The target is a DNA-binding transcriptional regulator of the ArsR family, from Hyphomicrobiales: MAHHTRLLILCILAEEEKTVGQIEDILGMQQAMVSQQLARLRLEGLVNTRREGRMIYYSVGHSGTVSLLQSLFVMLPDGAEQQG

The starting design is a 70-residue minibinder: SHADYYKLLSDKDKKRIIRVLSPILKNVLKNGSLSKSVHKKARRELDEILGDRLSKKQIEIFIENFIKLV

A model of the two together, with the target as the first chain:
């Protein structure tokens, strides 16, 4: 089964901002894969960056939090709402 | 709709839900499964946040769906 890496990254960042290395450590993924997903999330407006010295910290903003929660609530098995 | 339900939550409650999910993520990544103690705490905390809108069964499914993503 394919991992939902973007959602996991959003969950990690929603708790606290982190560097790429910290995200790599948590997920056990290669830097290139994590950086690629972060670049996509930033382009989509779901994560922000803050530079401090030579470190870049990623965080999720309001839209990223909304996207994560929306995905989780859509997954609830009671699809009665989808029928109206 | 389900897609709109999260919009009724305050920003504080949205953050609280995320803080419940983070230990689940870390526990599953580290151990391959969710421990009983983390699971029990997650059910209790989500019930406090979502219990007026979701049944206890729906809360359990919410947790299980998240675990499937990990």
């Amino acid at each position: 089964m394919a991992h939902h890496t973007r959602l996991l990254i959003l969950c990690i960042l929603a708790e606290e901002e982190k560097t790429v290395g910290q995200i790599e450590d948590i997920l056990g993924m290669q830097q290139a894969m994590v950086s690629q997903q972060l670049a996509r999330l930033r382009l989509e407006g779901l994560v922000n960056t803050r530079r401090e010295g030579r470190m870049i910290y990623y965080s999720v903003g309001h839209s990223g939090t909304v996207s994560l929660l929306q995905s989780l609530f859509v997954m609830l098995p009671d699809g009665a709402e989808q029928q109206g | 709709s389900h897609a709109d339900y999260y919009k009724l939550l305050s920003d504080k409650d949205k953050k609280r839900i995320i803080r419940v999910l983070s230990p689940i993520l870390k526990n599953v990544l580290k151990n391959g499964s969710l421990s009983k103690s983390v699971h029990k705490k997650a059910r209790r905390e989500l019930d406090e946040i979502l219990g007026d809108r979701l049944s206890k069964k729906q809360i359990e499914i919410f947790i299980e769906n998240f675990i499937k993503l990990v």

The site on the target is mostly helical and hydrophobic. It joins L7, C11, I12 and I26 to a stretch that includes L69, L72, F73, M75 and the loop residues L76 and P77, with acidic E15 alongside. The binding outcomes here, like the structures, are predictions with no affinity measurements behind them. Each mutant is built on and compared with the incumbent, the best design so far.

Problem: Binder F66, in helix 4, packs against target C11 and L72. What does F to R at position 66 do?

Solution: The mutant underperforms badly in silico, and no reliable bound arrangement emerges. A charge probably cannot replace the ring in this nonpolar patch.

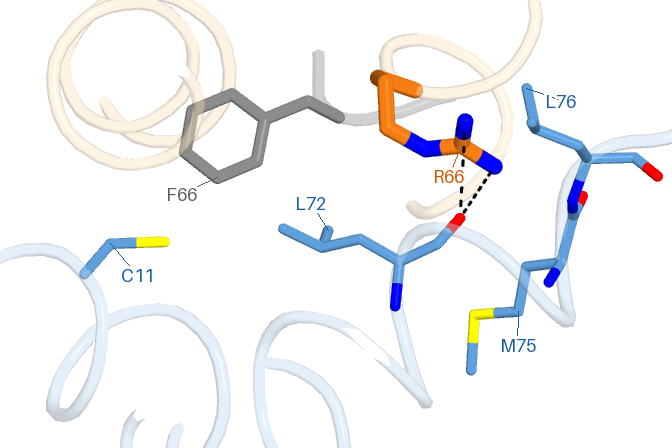
F to R at position 66, with the old side chain gray, the new one orange, and target C11, L72, M75 and L76 blue. Only one of the repeated predictions is pictured each time, with dashes for its possible hydrogen bonds; only those that persist from model to model count as bonds in the text.

Problem: Binder Y6 touches target V66, L69, Q70 and F73 and hydrogen-bonds to Q70. Binder L9 and L50 also meet F73, while K26 forms a salt bridge with target E15. What follows from combining Y to F at position 6, L to A at 9, K to Y at 26 and L to M at 50?

Solution: The set is computed to be about neutral and is not kept. F6 and M50 touch target F73, Y26 trades the salt bridge for target I26, and A9 has no stable contact. Gains may be masking losses.

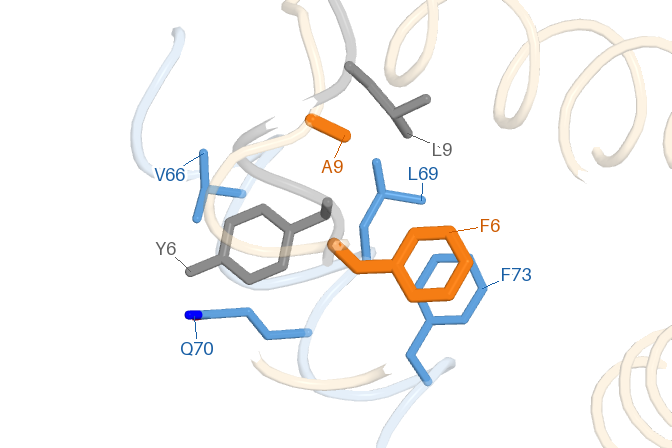
Y to F at position 6 and L to A at 9, with target V66, L69, Q70 and F73.

Problem: In helix 2, binder K14 lies against target T65 and L69. How does K to F at position 14 fare?

Solution: It is computed to be unfavorable, and the binder's placement becomes uncertain. A rigid ring may not fit where the flexible lysine does.

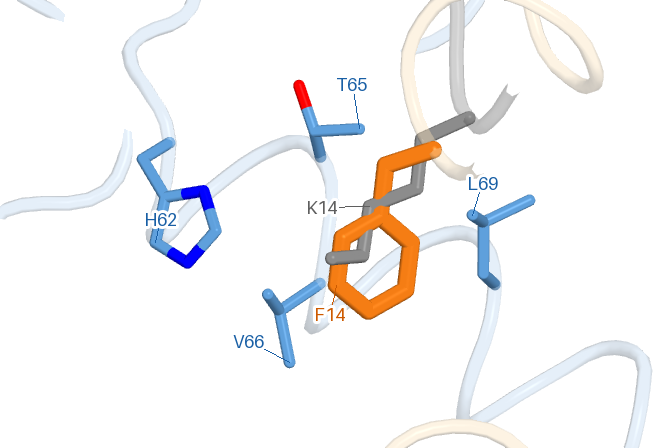
K to F at position 14, near target H62, T65, V66 and L69.

Problem: Binder L29, also in helix 2, touches target I26. What about L to F at position 29?

Solution: This mutant underperforms in silico. F29 meets target L27 instead, suggesting that the larger ring cannot settle into leucine's place.

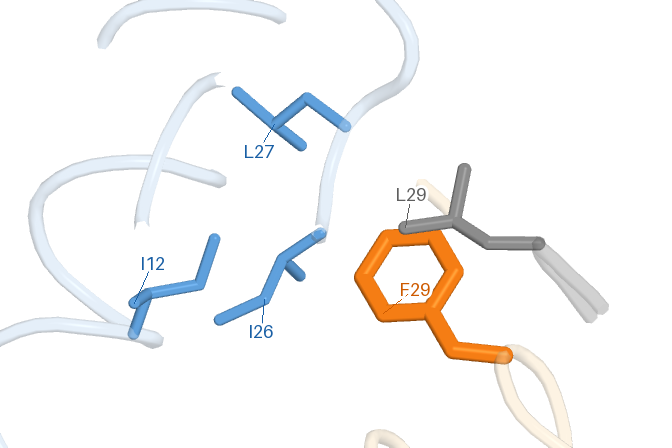
L to F at position 29, with target I12, I26 and L27.

Problem: From helix 1, binder Y6 contacts target V66, L69 and F73 and hydrogen-bonds to Q70. What comes of Y to R at position 6?

Solution: The mutation is computed to be unfavorable. R6 still touches target Q70 and F73 but loses the rest, including the hydrogen bond. Phenylalanine also lacks that bond in the neutral combination, so the ring may matter more.

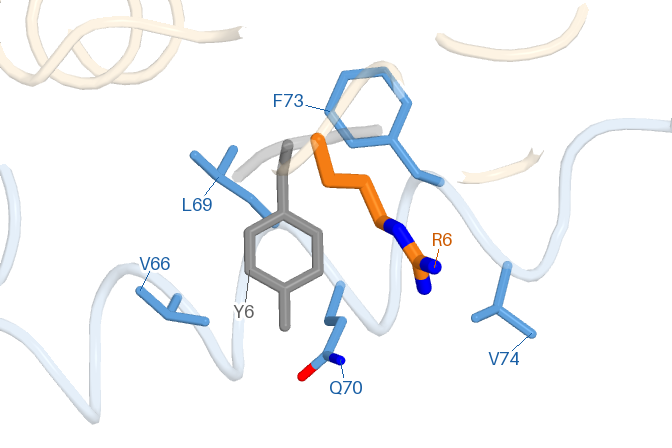
Y to R at position 6, beside target V66, L69, Q70 and F73.

Problem: Binder N65, in helix 4, rests on target M75 and hydrogen-bonds to its backbone. What does N to W at position 65 bring?

Solution: It underperforms in silico, with no trustworthy model of the complex. Tryptophan is probably too bulky to reproduce the short amide's bond.

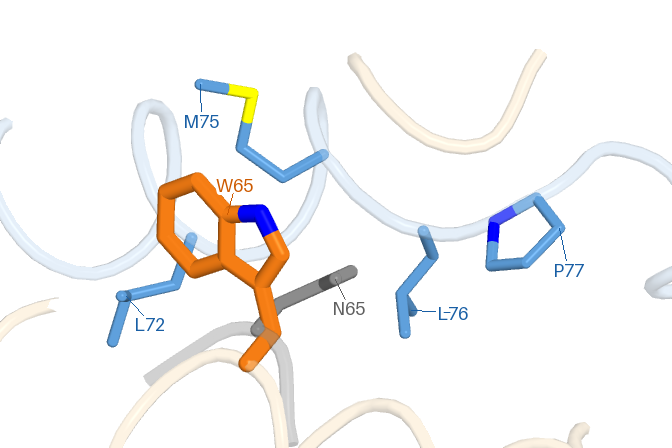
N to W at position 65, with target L72, M75, L76 and P77.

Problem: Binder I61, in helix 4, meets target L76 and P77. Does I to V at position 61 matter?

Solution: Little changes in silico, and the incumbent stays. Valine keeps the same partners, so the extra carbon seems dispensable.

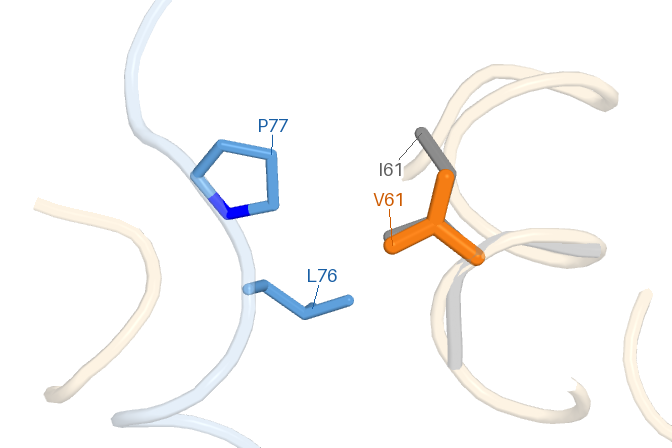
I to V at position 61, beside target L76 and P77.

Problem: Binder S22, in helix 2, touches and hydrogen-bonds to target E15. How does S to Q at position 22 fare?

Solution: It outperforms the incumbent by a wide margin in silico and is carried forward. Q22 still lies against E15 but now hydrogen-bonds to the backbone of target C11, and binder I18 gains target T65. The longer reach to a fixed backbone group plausibly anchors the helix.

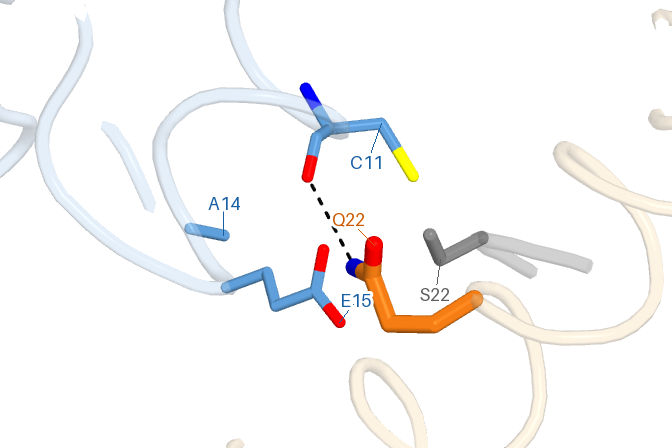
S to Q at position 22, with target C11, A14 and E15.

Problem: In this incumbent, binder L25 of helix 2 contacts target C11. What does L to R at position 25 do?

Solution: It is computed to be strongly unfavorable. R25 reaches target L8, C11 and I12 and forms a salt bridge with E15, while binder I18 loses target T65. Partly burying the charge may cost more here than the new contacts return.

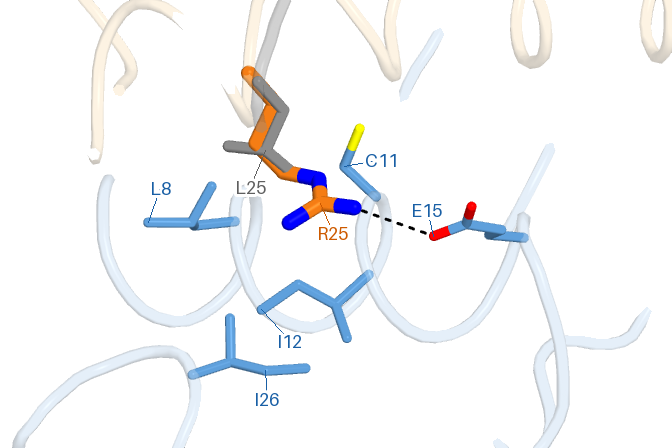
L to R at position 25, among target L8, C11, I12 and E15.

Problem: Binder N65 still bonds to the backbone of target M75. What about N to R at position 65?

Solution: The mutant underperforms in silico. R65 touches M75 without the hydrogen bond, and binder A3 loses target V74. As with tryptophan, the short amide appears hard to replace.

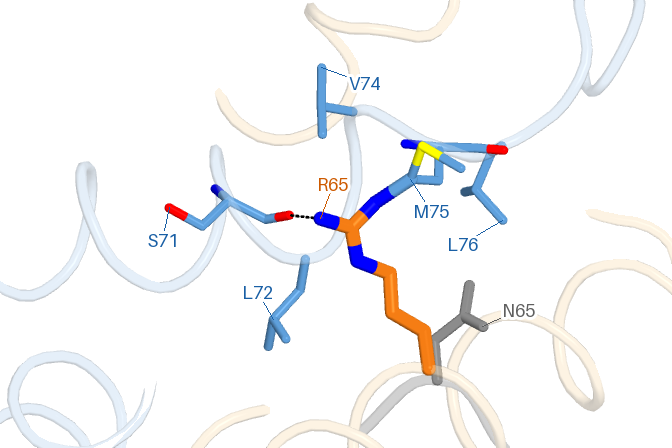
N to R at position 65, near target L72, V74, M75 and L76.

Problem: Binder L69, in helix 4, sits against target H4, L7 and M75. What follows from L to F at position 69?

Solution: The computed effect is unfavorable. F69 keeps those partners and adds target L72, so lost contacts are not the explanation; the ring may crowd the site.

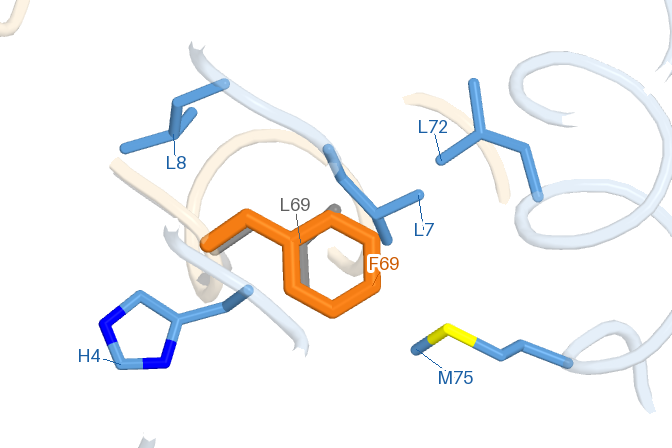
L to F at position 69, with target H4, L7, L72 and M75.

Problem: Against the same target H4, L7 and M75, how does L to Y at binder position 69 fare?

Solution: It too underperforms in silico. Y69 adds target L72 and binder Q58 bonds to the backbone of target P77, but binder I18 loses target L69. Both aromatic results suggest that leucine's shape fits better.

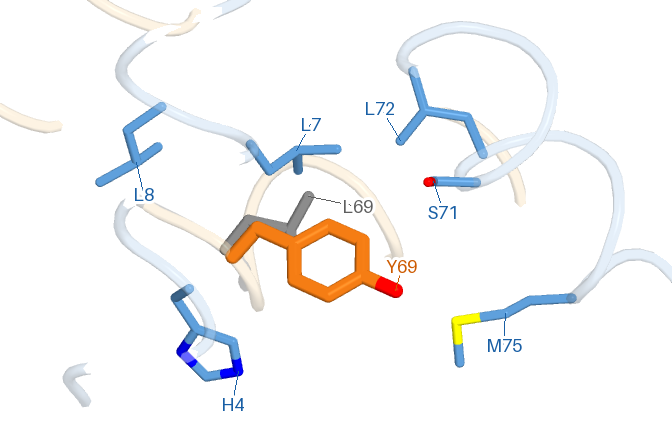
L to Y at position 69, with target H4, L7, L72 and M75.

Problem: The binder's terminal V70 touches target L8. What does V to M at position 70 bring?

Solution: It is computed to be favorable and joins Q22 in the incumbent. M70 stays on L8, which binder L69 now also reaches. The longer, flexible side chain may improve packing at this edge.

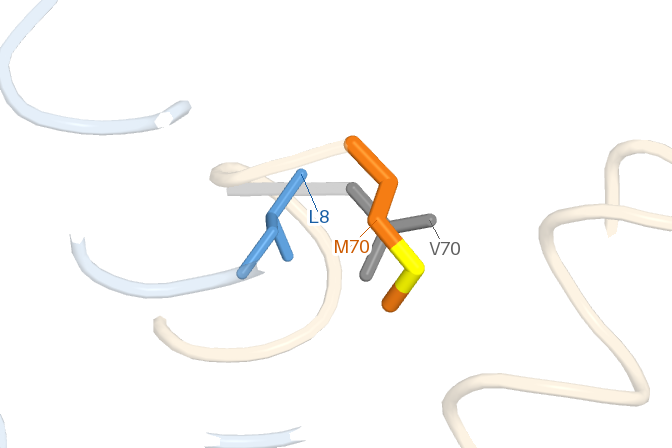
V to M at position 70, beside target L8.

Problem: With M70 in place, binder L25 contacts target C11 and I12. What does L to R at position 25 do now?

Solution: The mutant underperforms in silico. R25 again touches target L8, C11 and I12 and pairs with E15, but binder L29 loses target I26 and binder L69 loses target L8. Arginine may be disturbing its neighbors' packing.

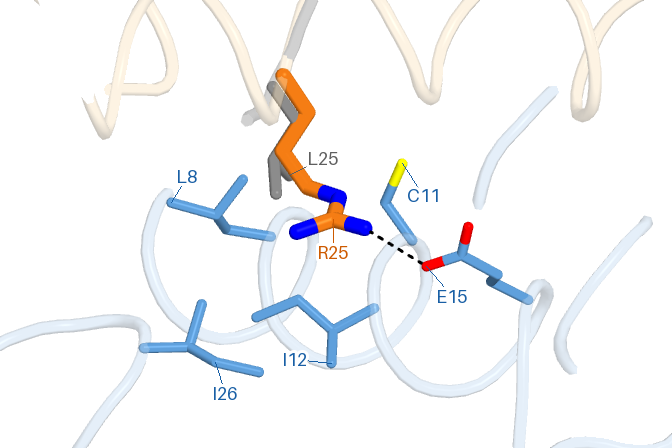
L to R at position 25, with target L8, C11, I12, E15 and I26.

Problem: Binder V20 has no stable target partner, while L25 meets target C11 and I12, L50 meets target F73, and Q58 meets target A80. What comes of V to I at position 20, L to R at 25, L to M at 50 and Q to Y at 58 together?

Solution: The combination outperforms the incumbent in silico, and all four mutations are kept. R25 lies on target C11 and I12 with a salt bridge to E15, M50 retains target F73, Y58 meets target P77, and I20 stays off the interface. Binder H2 and L29 lose target D78 and I26, respectively. Tyrosine against proline may help, or the other mutations may accommodate arginine, but none can be credited individually.

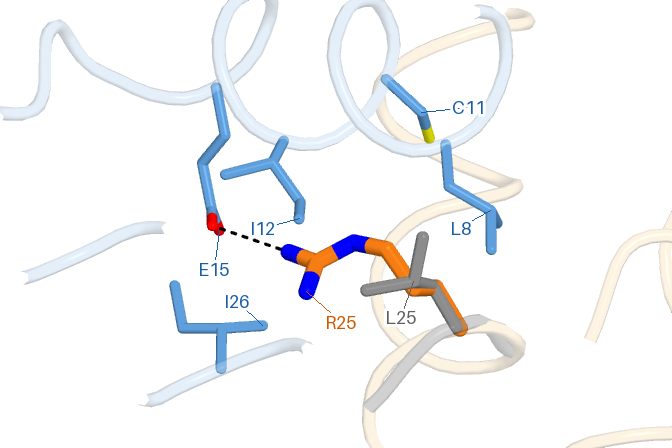
L to R at position 25, near target C11, I12, E15 and I26.

Problem: Binder S35 sits in a loop with no lasting target contact. Does S to T at position 35 matter?

Solution: It is computed to be about neutral and is not kept. Threonine likewise stays clear of the target.

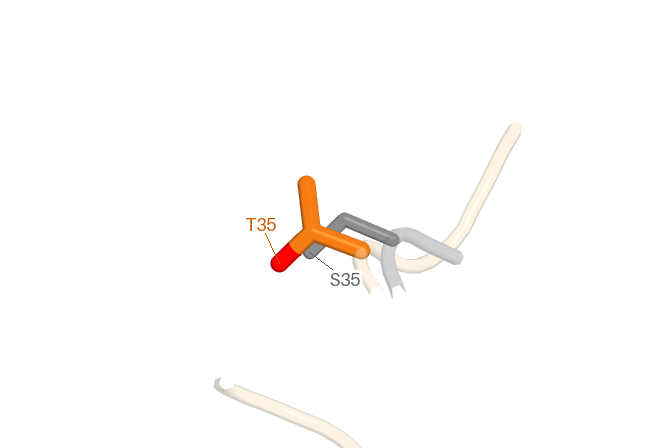
S to T at position 35, with no target residue close enough to draw.

Problem: Binder D4, in helix 1, has no regular partner on the target. What about D to E at position 4?

Solution: The mutant roughly matches the incumbent in silico and does not replace it. E4 keeps the charge and remains off the interface, which probably explains the result.

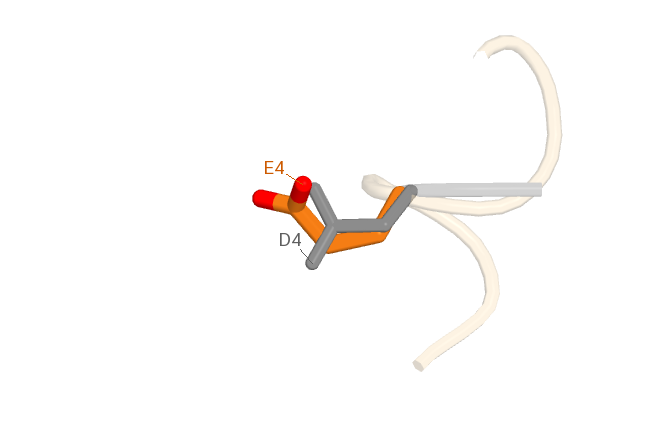
D to E at position 4, with no target residue within drawing range.

The best design carries I20, Q22, R25, M50, Y58 and M70, and far outperforms the start in silico, with a confidently predicted interface: SHADYYKLLSDKDKKRIIRILQPIRKNVLKNGSLSKSVHKKARRELDEIMGDRLSKKYIEIFIENFIKLM

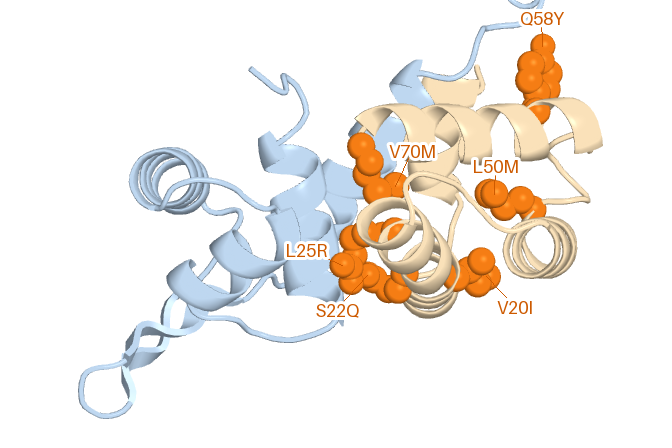
The final complex, with the target pale blue, the binder pale orange and the mutated side chains as orange spheres.

The predictions favor a hydrophobic binder face: F66 against target C11 and L72, Y6 and F62 around target F73, isoleucine or valine at 61 by target L76 and P77, and methionine at 70 on target L8. They also favor amides that reach the target's backbone, Q22 to C11 and N65 to M75. Target E15 pairs with binder K26 and R25, although R25 is computed to be favorable only with its accompanying mutations; as a lone choice, leucine does better.

The predictions disfavor arginine at binder positions 6, 65 and 66, and the aromatic replacements tried at 14, 29, 65 and 69. On this surface, a side chain's fit appears to matter more than how many neighbors it touches.